Mutating a nanobody against an Actinomycetes tail terminator

The target was the tail terminator from Actinomycetes: MNDRDLTIAICGLLGELPGWSWSETGTYPADRVGVFYGPIPDAPDTAVGVRVYGGTDDVEVYGPTRSVQLLIRGARNQPDSADKLASLAFLMMQGRMRTGGINHIQRTSFGPLGADGNGREERSENYTIQLDNLEAVLGFAIGAFGIDPFGV

The starting nanobody, numbered sequentially, was: QVQLQESGGGLVQAGGSLRLSCAASGRTFSIYTVGWFRQAPGKEREFVAAVRPFLGITYNADSVKGRFTISRDNAKNTVSLQMNSLKPEDTAVYYCAAGLSNSLGGKDFPYWGQGTQVTVSS

This is the structural model for those sequences.
């Protein structure tokens, strides 16, 4: 599973929550939590951006991992809103196993980021995702022919 | 990319049952929303049912609620449509479709099977 497909899978997972929306091409109603690939736009107020930002490609012992950040923005002037959304995302993410090349998902860090200029609290939620070894091996084999720095 | 193949169509008497199956090949079928659509002669294609990949939430068109049940088996890379209490109005070509969006419009399903004929006689 490449990083794009992983990001889309996580967006789809979160979009199954009641009152949350994910669409690769759509605009979301103001009364829903919008799930986004990467950056979150100004609307809707409640939003979650999903971003792969790191990981390891060890295919011999543990299989590859990916670091994923959820950027969560809460409703205007509701200081607990982002925390509530993070708790719902945690229920969907934490301990998720054996879905679409994903072996395991675990939250590794989190923290508040403060409010924006519209009083919308923001929060980061960081997950480590262990990918299935077979998915990693196929992806690694394709990349290995083009990425050996010692073969230059 | 996903390749889809429907099976289980045929001729059945009104009040009878059929089970359609959609077999998929390709990577990560388990992350797709899978839907069934149908097209009767001279009519536009219409949504029948869909199942989401993660929570298994299902949707049914009003015309088939209580009669049709969609289910998925990710271990077998299949989605099934159990059709009970069939009516002559259910006669159509049935298409399996797959997409990554949580939206259920026909445009949200880039991958389509070839279709299977269901004919319900009175």
């Amino acid at each position: 599973m490449n990083d794009r497909d992983l990001t889309i899978a996580i967006c789809g997972l979160l979009g199954e929550l009641p009152g949350w929306s994910w669409s690769e091409t759509g605009t979301y109603p103001a009364d829903r939590v919008g799930v986004f690939y990467g950056p979150i736009p100004d609307a809707p107020d409640t939003a979650v951006g999903v971003r792969v930002y790191g990981g390891t490609d060890d295919v011999e012992v543990y299989g590859p991992t990916r670091s994923v950040q959820l950027l969560i923005r809460g409703a205007r002037n509701q200081p607990d809103s982002a925390d509530k959304l993070a708790s719902l995302a945690f229920l969907m993410m934490q301990g998720r196993m054996r879905t679409g090349g994903i072996n395991h998902i675990q939250r590794t860090s989190f923290g508040p980021l403060g409010a924006d200029g519209n009083g919308r609290e923001e929060r980061s939620e960081n997950y480590t995702i262990q990918l299935d070894n077979l998915e990693a091996v196929l992806g690694f084999a394709i990349g290995a022919f083009g990425i050996d720095p010692f073969g230059v | 990319q996903v390749q889809l193949q429907e099976s289980g169509g045929g001729l059945v008497q009104a009040g009878g049952s059929l089970r359609l199956s959609c077999a998929a090949s390709g990577r990560t079928f388990s992350i797709y929303t899978v839907g069934w659509f149908r097209q009767a002669p001279g009519k536009e294609r219409e949504f029948v049912a869909a199942v989401r990949p993660f929570l298994g939430i299902t949707y049914n068109a009003d015309s088939v609620k209580g009669r049709f049940t969609i289910s998925r088996d990710n271990a077998k890379n299949t989605v099934s449509l159990q059709m009970n209490s069939l009516k002559p109005e259910d006669t159509a070509v049935y298409y399996c479709a797959a997409g990554l969006s949580n939206s259920l419009g026909g445009k949200d399903f880039p991958y389509w099977g070839q279709g299977t004929q269901v004919t319900v006689s009175s």

All structures and outcomes here came from computation, and none was measured in an experiment.

The first round changed isoleucine 57 to arginine in the binder's CDR2 loop, where Ile57 only grazed target Glu16. The variant was predicted to bind worse and was dropped. It could not be placed reliably on the target, so the cause was unclear.

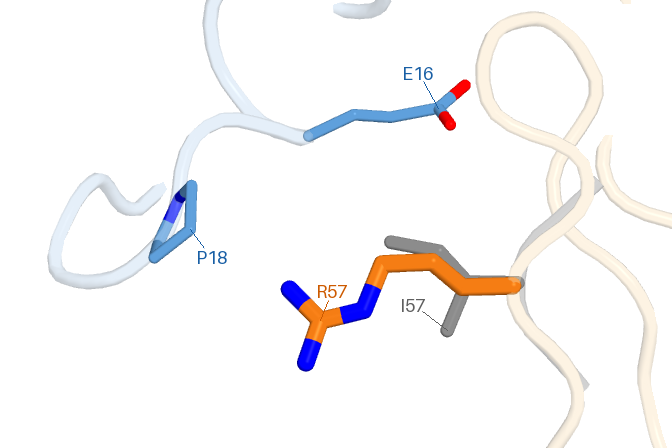
Isoleucine 57 (gray) to arginine (orange), with target Glu16 and Pro18 in blue. Throughout, dashed lines are the polar contacts of just the one model drawn; only those that persist from model to model count as bonds in the text.

Next came phenylalanine 54 to arginine, also in CDR2. Phe54 lay against target Gly12, Leu13, Glu16 and Thr99, its backbone hydrogen-bonded to Glu16. The modelled interaction got weaker, and Phe54 stayed. No dependable structure emerged, but a flexible, charged chain was probably a poor substitute for a ring on this partly nonpolar surface.

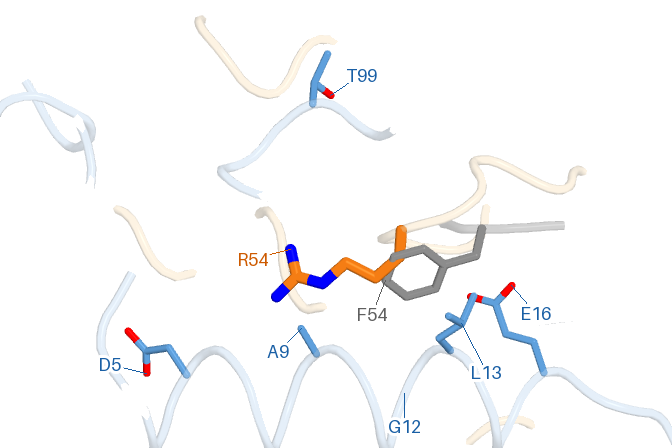
Phenylalanine 54 to arginine, with target Gly12, Leu13, Glu16 and Thr99.

The third round combined leucine 55 to threonine in CDR2 with leucine 100 to threonine in CDR3. Leu55 touched target Glu16 and Met92, with a backbone hydrogen bond to Glu16, while Leu100 rested on target Ile8. The pair was predicted to bind better and became the working design. Thr55 gave up Met92 but added a side-chain hydrogen bond to Glu16. Thr100 kept Ile8 and bonded to target Trp22 and Glu24 through both backbone and hydroxyl. The binder shifted, its Ser101 gaining a bond to Glu24 while its Ser30 and Asn102 lost some contacts. The new hydroxyls plausibly satisfied polar groups that leucine could not, though neither mutation could be credited alone.

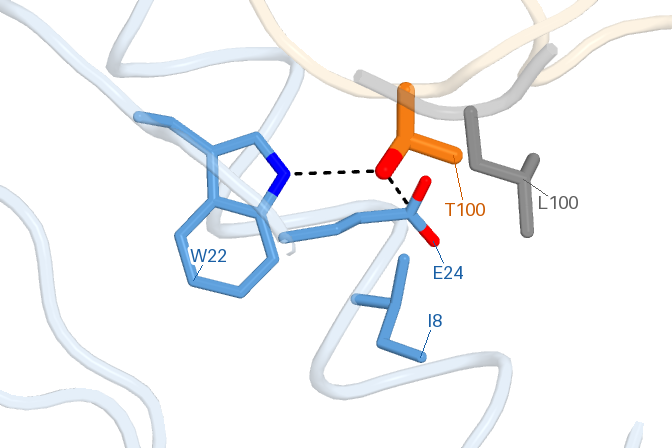
Leucine 100 to threonine, with target Ile8, Trp22 and Glu24.

Threonine 100 to proline was then paired with aspartate 108 to glutamate in CDR3. Thr100 held target Ile8, Trp22 and Glu24, whereas Asp108 hardly reached target Thr25. This variant was predicted to bind far worse and was discarded. Its placement was uncertain, but proline lacks both a hydroxyl and a backbone NH, making it the likelier cause.

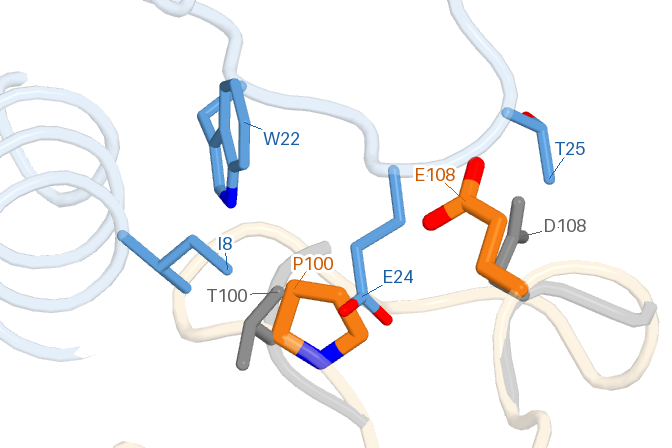
Threonine 100 to proline and aspartate 108 to glutamate, overlaid on the earlier pose, with target Ile8, Trp22, Glu24 and Thr25.

Round five changed asparagine 102 to serine in CDR3. Asn102 sat against target Gly15 and bonded to the backbone of target Trp22 through its side chain and main chain. The modelled interaction got much stronger, and Ser102 joined the working design. In a shifted pose, serine retained the Trp22 bonds, hydrogen-bonded to the Gly15 backbone and touched target Ser21. Its short side chain seemed well sized to bridge the two stretches of target backbone.

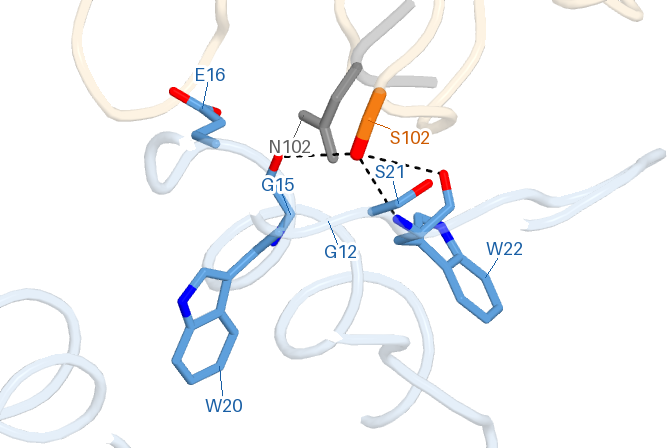
Asparagine 102 to serine, with target Gly15, Ser21 and Trp22.

The following round made threonine 100 to aspartate and tyrosine 111 to phenylalanine. Thr100 still engaged target Ile8, Trp22 and Glu24, while Tyr111, further along CDR3, had no lasting contact. With both mutations the nanobody was predicted to bind much worse, so neither was kept. It adopted a different pose, with Asp100 bonded only to target Ser23 and Phe111 still unengaged. A carboxylate may have been unwelcome between nonpolar Ile8 and acidic Glu24.

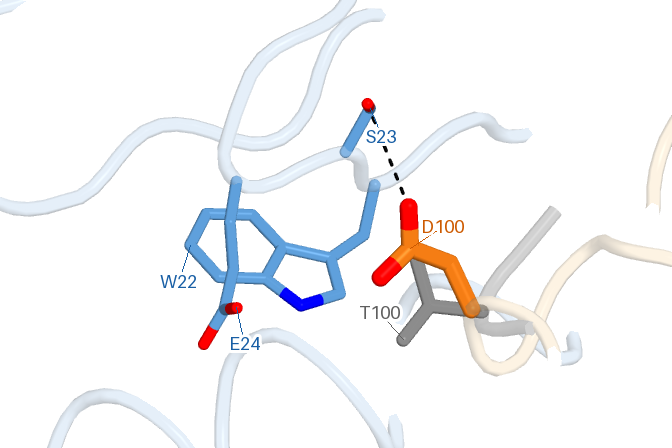
Threonine 100 to aspartate, the old binder overlaid on the new pose, with target Trp22, Ser23 and Glu24.

Serine 102 to threonine altered the residue linking target Gly15, Ser21 and Trp22. The modelled interaction stayed about as strong, and serine was retained. Thr102 made the same contacts, although the binder moved and its Pro53 left target Glu16. The site apparently tolerated an extra methyl beside the hydroxyl.

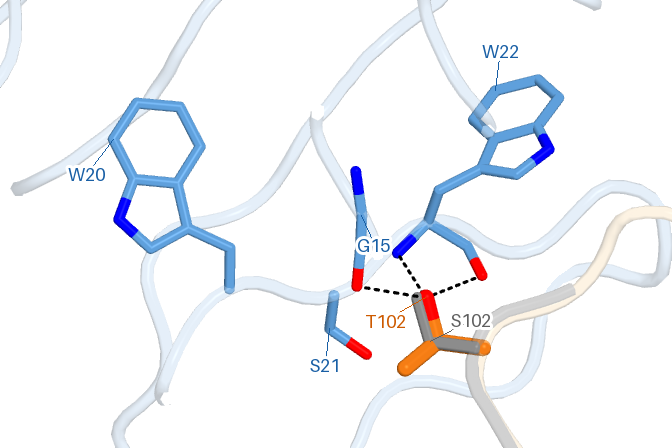
Serine 102 to threonine, with target Gly15, Ser21 and Trp22.

Serine 102 to arginine replaced the same link to target Gly15, Ser21 and Trp22. The modelled interaction got far weaker, and the mutation was rejected. Arg102 kept the main-chain bond to Trp22 and bonded to the backbones of target Gly15, Glu16 and Leu17, but lost Ser21 and the side-chain bond to Trp22. Bonds from a long, flexible chain probably could not repay the loss of a compact fit.

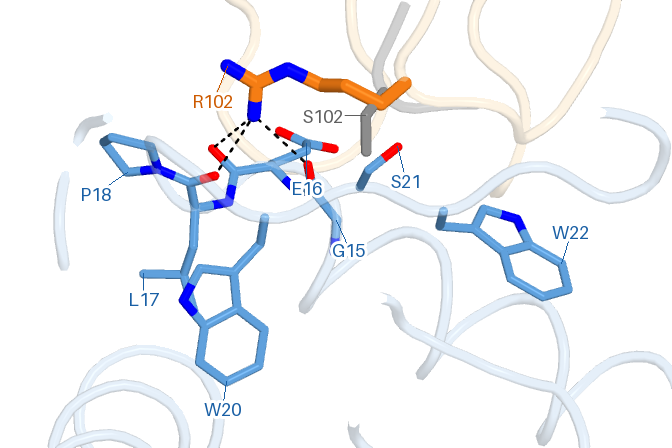
Serine 102 to arginine, with target Gly15, Glu16, Leu17 and Trp22.

Round nine changed glycine 26 to arginine and arginine 27 to phenylalanine in CDR1. Neither old residue consistently touched the target in the working design. The variant was predicted to bind about equally well and was not adopted. Arg26 merely brushed target Gly146 and Asp148, and Phe27 found no partner, suggesting that both lay at the margin of the interface.

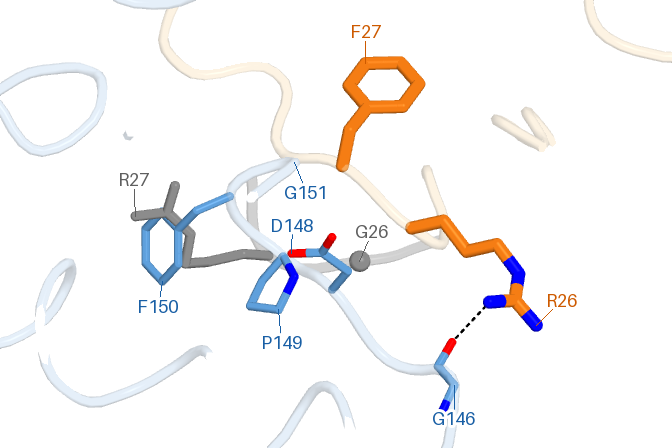
Glycine 26 to arginine and arginine 27 to phenylalanine, the old binder overlaid on the new pose, with target Gly146 and Asp148.

Glycine 26 to alanine and tyrosine 32 to glutamate likewise involved CDR1 residues without stable target contacts. The modelled interaction became much weaker, and both were dropped. No trustworthy pose was obtained, and the contacts did not explain the loss.

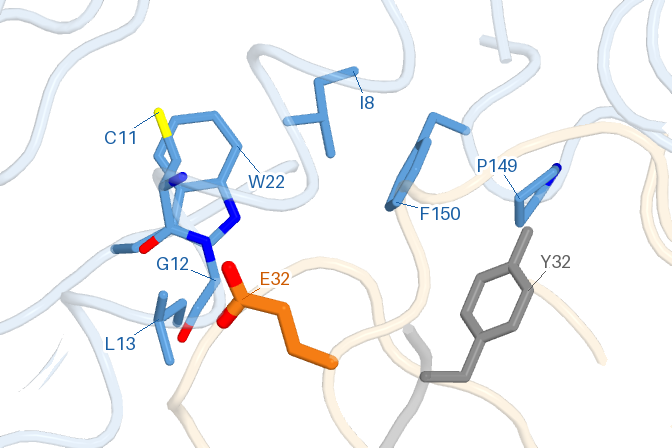
Tyrosine 32 to glutamate, overlaid on the earlier pose, with target Ile8, Trp22 and Phe150.

In round eleven the mutation was phenylalanine 54 to tryptophan. Phe54 then covered target Gly12, Leu13, Glu16 and Arg96. The variant was predicted to bind better, and Trp54 was carried forward. As the pose adjusted, it left Gly12, kept the other contacts and the backbone bond to Glu16, and reached target Ala9, Thr99 and Gly100. The larger ring probably filled more of the space between the target's helix and the nearby loop.

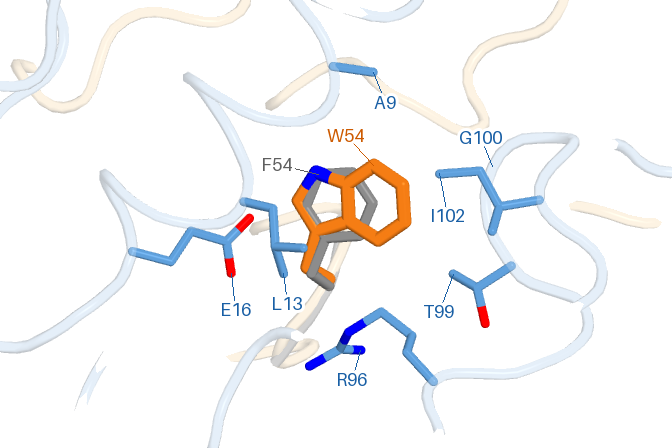
Phenylalanine 54 to tryptophan, with target Ala9, Leu13, Glu16, Arg96, Thr99 and Gly100.

Serine 103 to threonine changed a CDR3 residue that only skimmed target Trp22. Predicted binding was essentially unchanged, and Ser103 remained. Thr103 made no persistent contact, so this side chain likely contributed little.

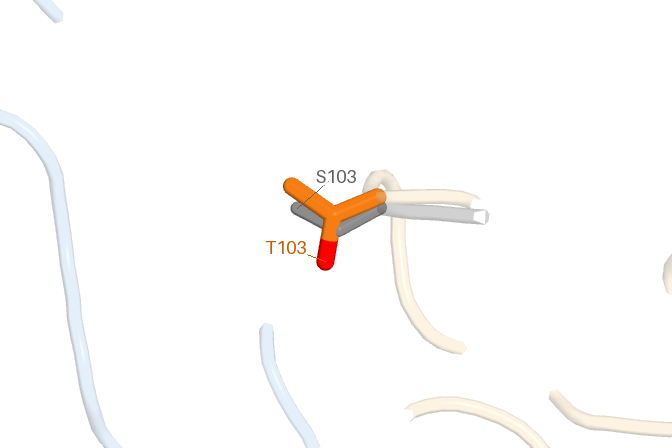
Serine 103 to threonine, with no target residue near enough to draw.

Glycine 99 to proline came next, together with serine 101 to valine. Binder Gly99 lightly touched target Glu24, and Ser101 hydrogen-bonded to that residue's backbone. The modelled interaction got far weaker, leaving the working design as it was. The variant had no reliable placement. Valine removed a bonding hydroxyl and proline may have distorted CDR3, but their effects could not be separated.

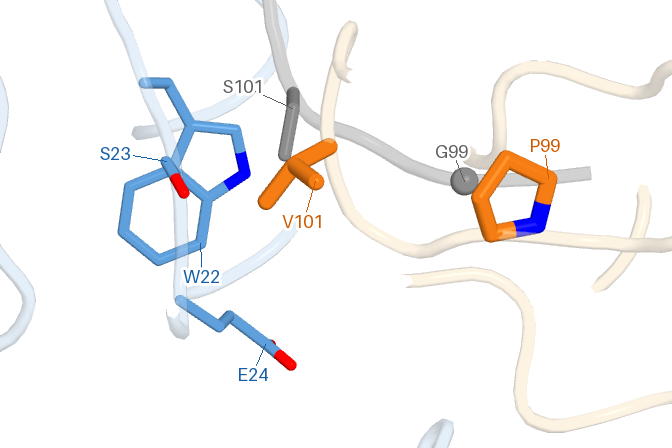
Glycine 99 to proline and serine 101 to valine, with target Trp22, Ser23 and Glu24.

Round fourteen made threonine 100 to valine alone. Thr100 leaned on target Ile8 and Glu24, its hydroxyl bonded to Trp22 and Glu24. The variant was predicted to bind far worse and was set aside. Val100 preserved the packing but made only a backbone hydrogen bond, to Trp22. As the binder shifted, its Ser101 lost Glu24 and its Ile31 lost target Ala9. Because valine has nearly the shape of threonine, the result pointed to the hydroxyl as the important feature.

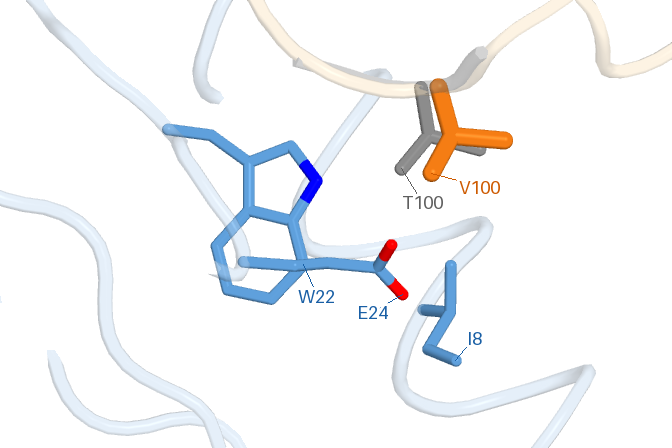
Threonine 100 to valine, with target Ile8, Trp22 and Glu24.

Tryptophan 54 to leucine was then combined with threonine 100 to alanine. Trp54 spanned the target patch around Leu13, Glu16 and Arg96, and Thr100 held target Ile8, Trp22 and Glu24. A much weaker modelled interaction resulted, and neither mutation was kept. Leu54 reached only target Ala9 and Thr99, while Ala100 lost Ile8 and the hydroxyl bonds. The accompanying shift brought binder Arg27 near the like charge of target Arg4. Both smaller side chains may have contributed, in unknown shares.

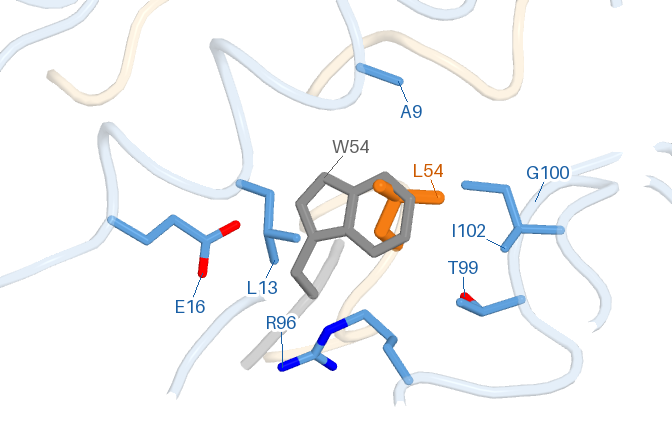
Tryptophan 54 to leucine, with target Ala9, Leu13, Glu16, Arg96 and Thr99.

Serine 102 to tyrosine again altered the bridge between target Gly15 and Trp22, beside Ser21. This nanobody was predicted to bind much worse, and serine stayed. Tyr102 touched target Ser21, Pro29 and Arg32 and kept the main-chain bond to Trp22, but the side-chain hydrogen bonds disappeared. Its hydroxyl presumably sat too far out to replace that of serine.

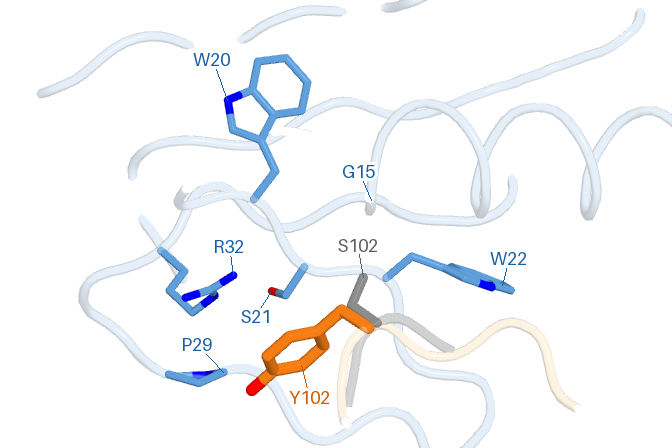
Serine 102 to tyrosine, with target Gly15, Ser21, Trp22, Pro29 and Arg32.

The best design overall carried Trp54, Thr55, Thr100 and Ser102. It was predicted to bind far better than the starting nanobody, with a confidently modelled interface. Its sequence was: QVQLQESGGGLVQAGGSLRLSCAASGRTFSIYTVGWFRQAPGKEREFVAAVRPWTGITYNADSVKGRFTISRDNAKNTVSLQMNSLKPEDTAVYYCAAGTSSSLGGKDFPYWGQGTQVTVSS

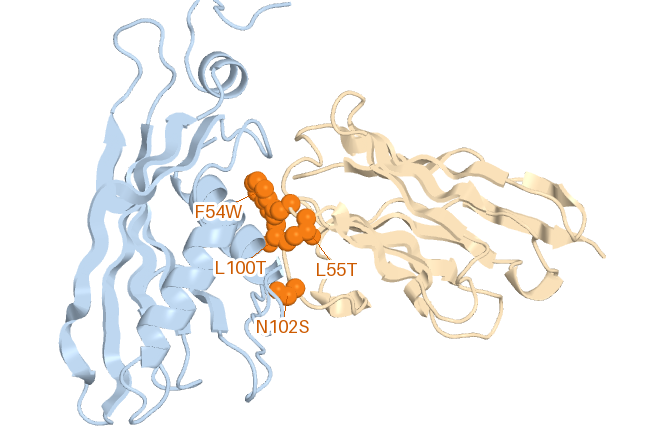
The final complex, with the target pale blue, the binder pale orange and the mutated side chains as orange spheres.

The predictions favored a binder that held this target mainly through CDR2 and CDR3. In CDR2 they preferred a large aromatic residue at position 54, spread from target Ala9 and Leu13 to Arg96 and Thr99. Binder Arg52, Trp54 and Thr55 gathered around target Glu16, although the benefit of Thr55 was never isolated. In CDR3 they favored small hydroxyl residues bonding to target Gly15, Trp22 and Glu24: threonine at 100, serine or threonine at 102, and probably serine at 101. CDR1 added contacts from Ile31 and, in the final model, a salt bridge from Arg27 to target Asp5.

The predictions disfavored arginine at binder positions 54 and 57, long or bulky residues at 102, and removal of the hydroxyl at 100. Proline at 99 or 100, aspartate at 100 and glutamate at 32 also looked risky, though each appeared only alongside another mutation.